Scientist: How does a binder grip a helical surface made mostly of nonpolar side chains, with few polar groups to fix its position? That is the problem at this site on a copper resistance protein D domain-containing protein from Halobacteria.

The target: MVLSHPTALLVRWLHVAGVAVAVGGAALTWAASHRADSTGRIDPAHTALAVAATYEWLFWGSLGVVVAAGVGNLGSLGPGVSPLETTWGTTLALKLAILTAFLAGSAVRTLWISFAAGRPSDDAISVTRLRTVYGVTTLTLLALVGFGEVLAHG

The starting 65-residue minibinder: SEEELLALLPPEDRARVRGPLSMMKINFKLLKVAIVQFVYLYKKQNGDGDDEVTKIVKILLFILD

This is the structural model for those sequences.
């Protein structure tokens, strides 16, 4: 792929859009879980689980786009590495470490949601855990966005 | 590990997780590519060293194998 000005802009746009989808979806799923937890009713709990199951597909799709676009963004930096970018390199390595741990945790989350979706009658434990899990997911994604801001400013 | 987990599952659970597992594999492969590309660029600019970045990257590549 040729990394021209329009291509580089598209790659950055895809990265930002993917992050927005991943964060927004996690926050929406948290909100659905919070509402279900607040009401204590079984219909909102079913809705929250269905939203979560849908989000897991969206998460892996959007995260795939984000990671792929990140590779493209890195390639477009080209010859710009300097002594200051040793600090930049440390920050990026740390972001990648956090992302690796997050994806491993997210794999567990996705499997848990897949099993829960197969057993819709057991809602009491699922709703509270659902809220907590997606709260943590949202906060972790925001922290990763924060690392992106550090990389952009550094 | 993933194959071991799938083998322990009832058939209906296996079908349910097969799609998500495929997407997970793609994402982990993309992450590995990102890490390899980072290492290449880092070493090209900074040379081979045993600094903190190199240590972190080695751990990440081990985890992803």
């Amino acid at each position: 792929m040729v990394l021209s000005h329009p291509t580089a802009l598209l790659v950055r746009w895809l990265h930002v859009a993917g992050v927005a989808v991943a964060v927004g979806g996690a926050a929406l799923t948290w909100a659905a879980s919070h509402r279900a937890d607040s009401t204590g009713r079984i219909d909102p709990a079913h809705t929250a689980l269905a939203v979560a199951a849908t989000y897991e597909w969206l998460f892996w799709g959007s995260l795939g786009v984000v990671v792929a676009a990140g590779v493209g963004n890195l390639g477009s930096l080209g010859p710009g590495v300097s002594p200051l970018e040793t600090t930049w390199g440390t920050t990026l390595a740390l972001k990648l470490a956090i992302l690796t741990a997050f994806l491993a945790g997210s794999a567990v989350r996705t499997l848990w949601i897949s099993f829960a979706a197969g057993r819709p009658s057991d809602d009491a434990i699922s709703v509270t855990r659902l809220r907590t899990v997606y709260g943590v997911t949202t906060l972790t994604l925001l922290a990763l966005v924060g690392f992106g801001e550090v990389l952009a400013h550094g | 590990s993933e194959e071991e987990l799938l083998a322990l599952l009832p058939p209906e659970d296996r079908a349910r997780v097969r799609g998500p597992l495929s997407m997970m594999k793609i994402n982990f492969k993309l992450l590995k590519v990102a890490i390899v590309q980072f290492v290449y660029l880092y070493k090209k600019q900074n040379g081979d060293g045993d600094d903190e970045v190199t240590k972190i990257v080695k751990i990440l590549l081990f985890i992803l194998d």

Colleague: The structures and binding effects here all come from computation, with nothing measured. Each variant is compared with the baseline, the best design up to that point.

Scientist: Is the binder's L30I variant predicted to bind the target worse?

Colleague: No, about equally. On the binder's second helix, L30 lies against target G64, V67 and A68. Isoleucine branches nearer the backbone and keeps V67 and A68, so touching G64 seems dispensable. Leucine stays.

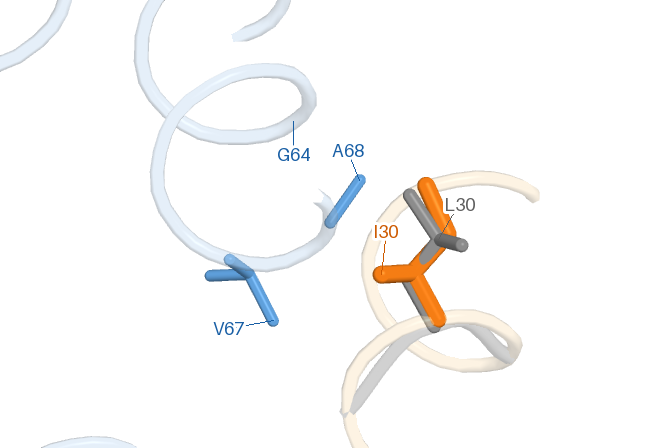
L30I beside target G64, V67 and A68, with the old side chain gray, the new one orange and target residues blue. Here and below, any dashes link polar atoms that lie close in one sampled model; only those that persist from model to model count as bonds in the text.

Scientist: If we swap in N46V, does the modelled binder hold on any differently?

Colleague: Not really. At the end of that helix, N46 grazes target T86 and valine grazes L84, probably too lightly to matter. The baseline stands.

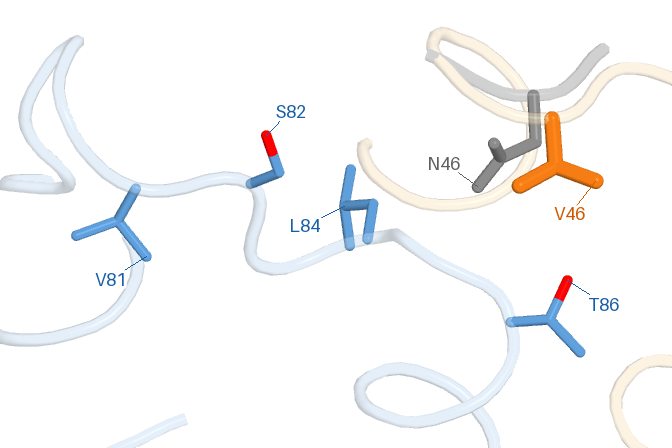
N46V near target L84 and T86.

Scientist: Is predicted binding preserved, improved or reduced following L41E?

Colleague: Preserved, though the mutation is not kept. Binder L41 rests on target L74, whereas glutamate only brushes L84. Tolerating a charge suggests that this second-helix position is peripheral.

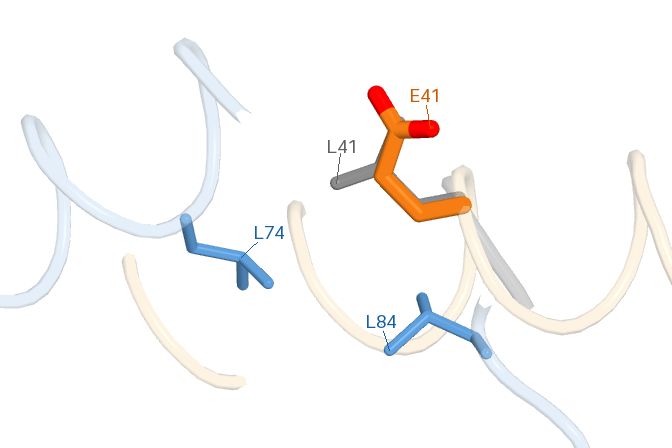
L41E with target L74 and L84.

Scientist: Is Q45I worth synthesizing if my goal is tighter binding?

Colleague: Probably not; predicted binding looks unchanged. Binder Q45 skims V81 and S82 in a target loop, and isoleucine finds no lasting contact. Its added hydrophobicity apparently goes unused, and glutamine stays.

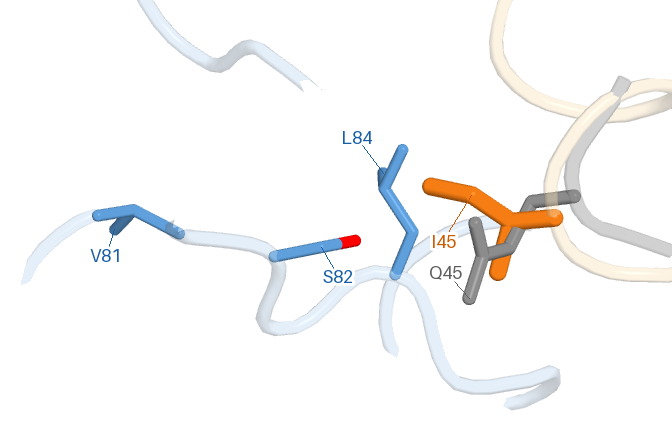
Q45I near target V81, S82 and L84.

Scientist: How would you classify the effect of F28Y/F38Y/L41F on binding?

Colleague: Decreased in the prediction, so the baseline stays. Binder F28 meets target L103 and A104, F38 sits among G89, L92, A93 and L96, and L41 meets L74. The variant has no reliable modelled placement. Burying tyrosine hydroxyls in nonpolar surroundings could be costly, as could the bulk at 41, but the effects cannot be separated.

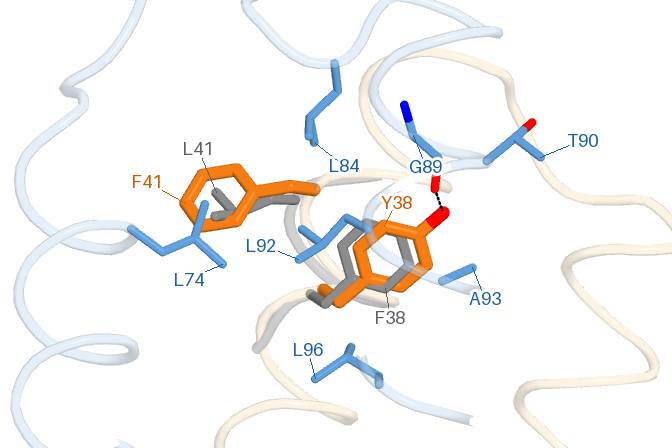
F38Y and L41F with target L74, G89, L92, A93 and L96.

Scientist: Is D13M expected to bind worse?

Colleague: No, about equally. Early in the binder's second helix, both aspartate and methionine lie against target F115. A greasier partner for that ring brings no evident benefit, and D13 remains.

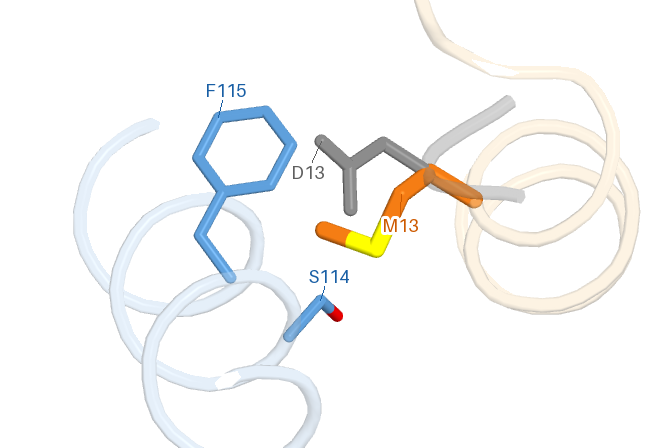
D13M beside target S114 and F115.

Scientist: With Q45G swapped in, does the predicted hold change?

Colleague: Not really. A faint touch on target V81 and S82 gives way to one on P83 and L84. The glutamine side chain seems to add little here, but the baseline keeps it.

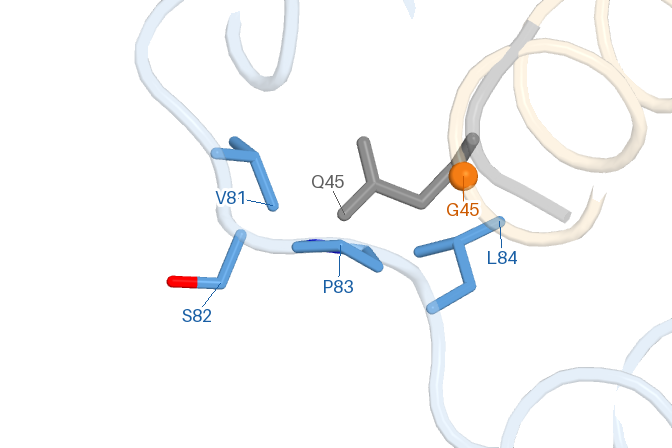
Q45G near target V81, S82, P83 and L84.

Scientist: What happens to modelled binding following D13E/L64S?

Colleague: It is reduced, and the pair is dropped. Binder D13 touches target F115, while L64, on the third helix, only grazes T100. The variant's position is uncertain, so contacts cannot explain the loss. Serine might weaken the binder's own packing, though the longer acid at 13 could also contribute.

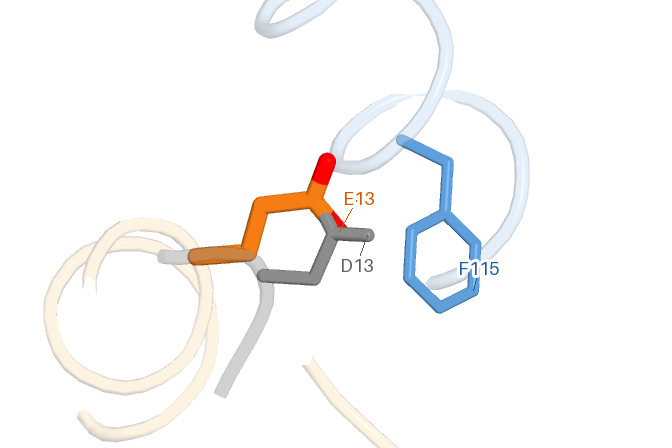
D13E beside target F115.

Scientist: Would V17I be worth making for tighter binding?

Colleague: Yes, likely; it is predicted to bind better and becomes the baseline. On the binder's second helix, both side chains nestle against target L111 and F115. Isoleucine's extra carbon plausibly fills that nonpolar space more snugly.

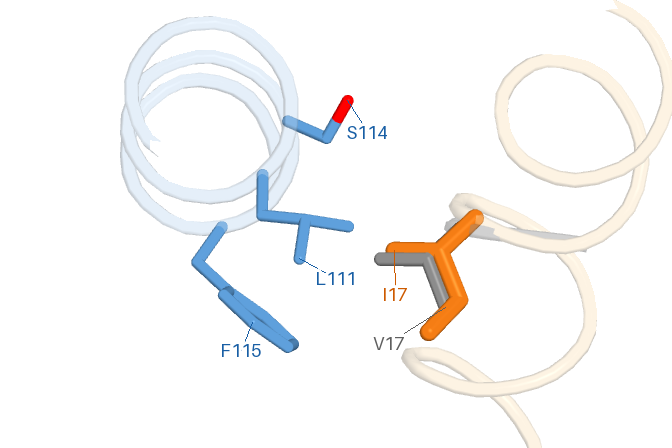
V17I with target L111, S114 and F115.

Scientist: Does R16H/Q45I/L60R increase binding, decrease it or leave it unchanged?

Colleague: The prediction is a large decrease, so the V17I baseline stays. There, binder R16 lies against target S114 and G118, Q45 against L84, and third-helix L60 against L96, A97 and T100. No dependable complex emerges for the variant. Arginine in that largely nonpolar patch is a reasonable suspect, but its effect is not isolated.

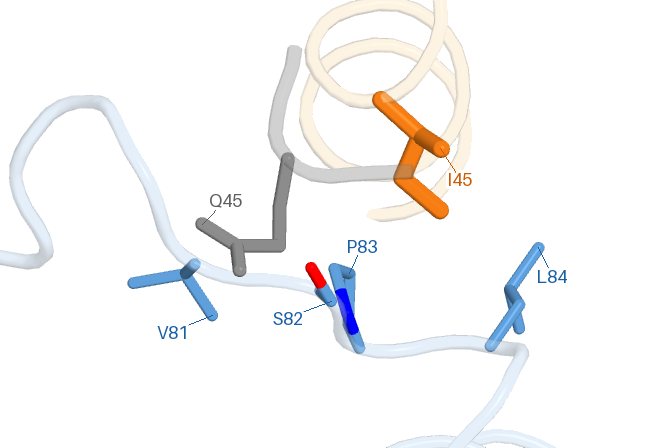
Q45I near target V81, S82, P83 and L84.

Scientist: Is R16M/I17L/L60V going to bind worse?

Colleague: Yes, far worse in the prediction, and it is set aside. The model cannot place it with confidence. Methionine removes the polar group near target S114, leucine changes the shape offered to L111 and F115, and valine shortens the reach toward L96, A97 and T100. Any of these could matter, since staying hydrophobic does not guarantee a fit.

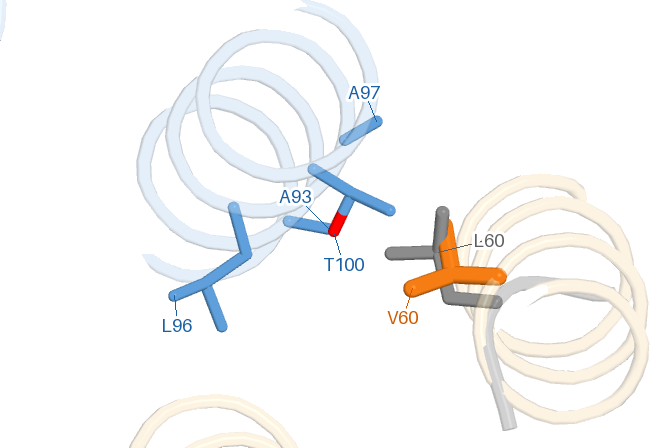
L60V with target A93, L96, A97 and T100.

Scientist: If we swap in P20H, is the modelled grip any different?

Colleague: Yes, it holds on better, and this becomes the baseline. Binder P20 touches only target W57, while histidine reaches E56 and T110 too, although binder D13 loses contact with F115. The larger polar ring may suit this mixed patch, and replacing proline may also steady the second helix.

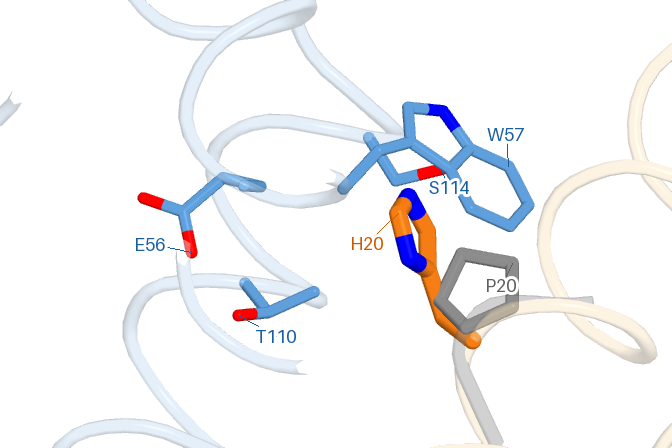
P20H with target E56, W57, T110 and S114.

Scientist: Is predicted binding preserved, improved or reduced following L5F/V39G/Q45A?

Colleague: Improved, and all three carry forward. Binder positions 5, on the first helix, and 39, on the second, have no lasting target contact before or after. Q45 now lies against target P83 and L84, and alanine keeps only L84. Elsewhere, binder V53 gains contact with target A93. The helices may settle differently, but the contacts single out no mutation.

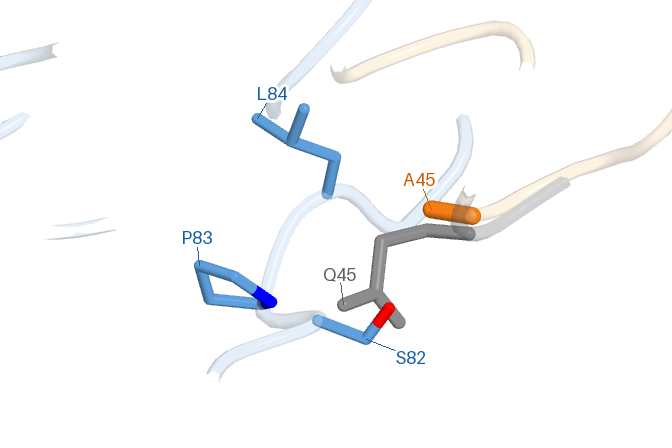
Q45A near target S82, P83 and L84.

Scientist: Is R16V/Q37A worth synthesizing for a tighter hold?

Colleague: Probably not; modelled binding looks unchanged, so the baseline stands. Binder R16 hydrogen-bonds to target S114, including its backbone, whereas valine only skims W57 and S114. Alanine gives up Q37's contact with target L74. Binder H20 gains a hydrogen bond to S114, which may compensate.

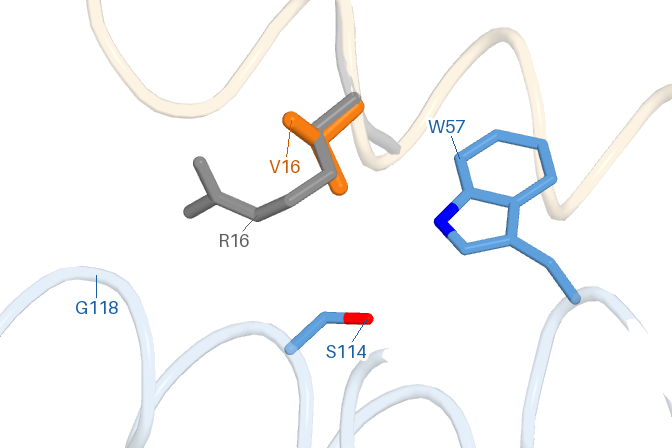
R16V with target W57, S114 and G118.

Scientist: How would you classify the predicted effect of H20M/L30M/V33L?

Colleague: Decreased, and none is kept. Methionine at 20 touches target E56, W57 and T110 but lacks histidine's hydrogen bond to W57. M30 loses target G64, while L33 meets V71 as valine does. Binder R16 also loses a hydrogen bond to S114, and I17 its contact with L111. That end of the interface seems to loosen, though H20M cannot be blamed alone.

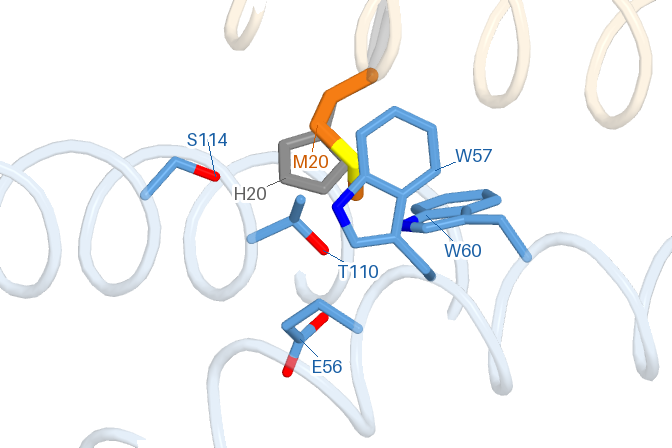
H20M with target E56, W57, W60, T110 and S114.

Scientist: Is L9V/I35V expected to bind worse?

Colleague: No, better, and it becomes the baseline. Binder position 9, in a loop, still meets target F115, and 35, on the second helix, still meets L96. Smaller side chains may let the surfaces seat more closely. Binder H20 also gains a hydrogen bond to target S114, but R16V/Q37A has that without a net gain, so the cause is uncertain.

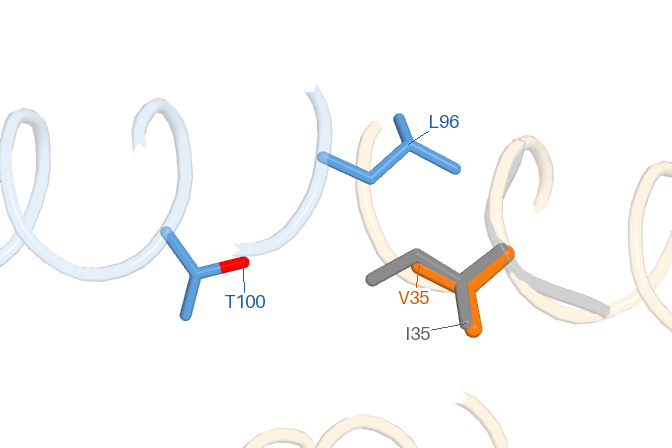
I35V with target L96 and T100.

Scientist: With G49S swapped in, does the predicted hold change?

Colleague: Not really. Neither residue in this binder loop stays in contact with the target, and glycine is retained.

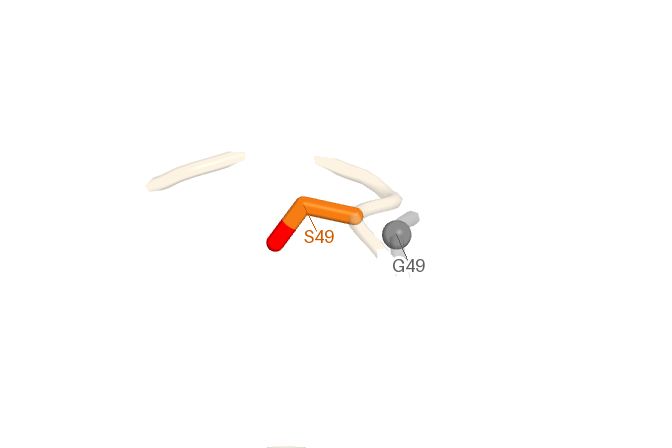
G49S, with no target residue close enough to be drawn.

Scientist: Which design comes out best overall?

Colleague: The one carrying L5F/L9V/V17I/P20H/V39G/Q45A/I35V. It is predicted to bind far better than the start, with a confidently modelled interface.

Its sequence: SEEEFLALVPPEDRARIRGHLSMMKINFKLLKVAVVQFGYLYKKANGDGDDEVTKIVKILLFILD

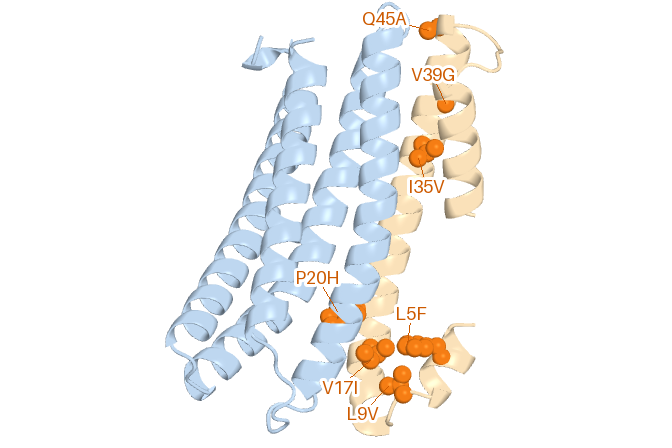
The whole final complex, with the target pale blue, the binder pale orange and side chains that differ from the start as orange spheres.

Scientist: So what does this target want from a binder?

Colleague: The predictions favor a long, well-fitted nonpolar face. Binder V9 and I17 meet target F115, M23 and M24 meet W60, and F28 meets L103. L30, L31 and V33 cover target V67, L99 and V71, respectively, while V35, F38 and L60 converge on L96. From the third helix, V53 and I56 add contacts with target T90 and A93. Isoleucine at 17 and histidine at 20 have the clearest individual support.

Polar groups are favored where they have partners. Binder H20 hydrogen-bonds to target W57 and S114, R16 to S114, N27 to the backbone of W60 and G64, and N46 to that of L84. Binder D13 forms a salt bridge with target R119.

Simply adding hydrophobicity at 13, 45 or 46 brings no predicted gain. The predictions also argue against tyrosines at 28 and 38, a charged or shortened residue at 60, serine at 64 and losing the polar ring at 20, though each of those warnings comes from mutations made in combination.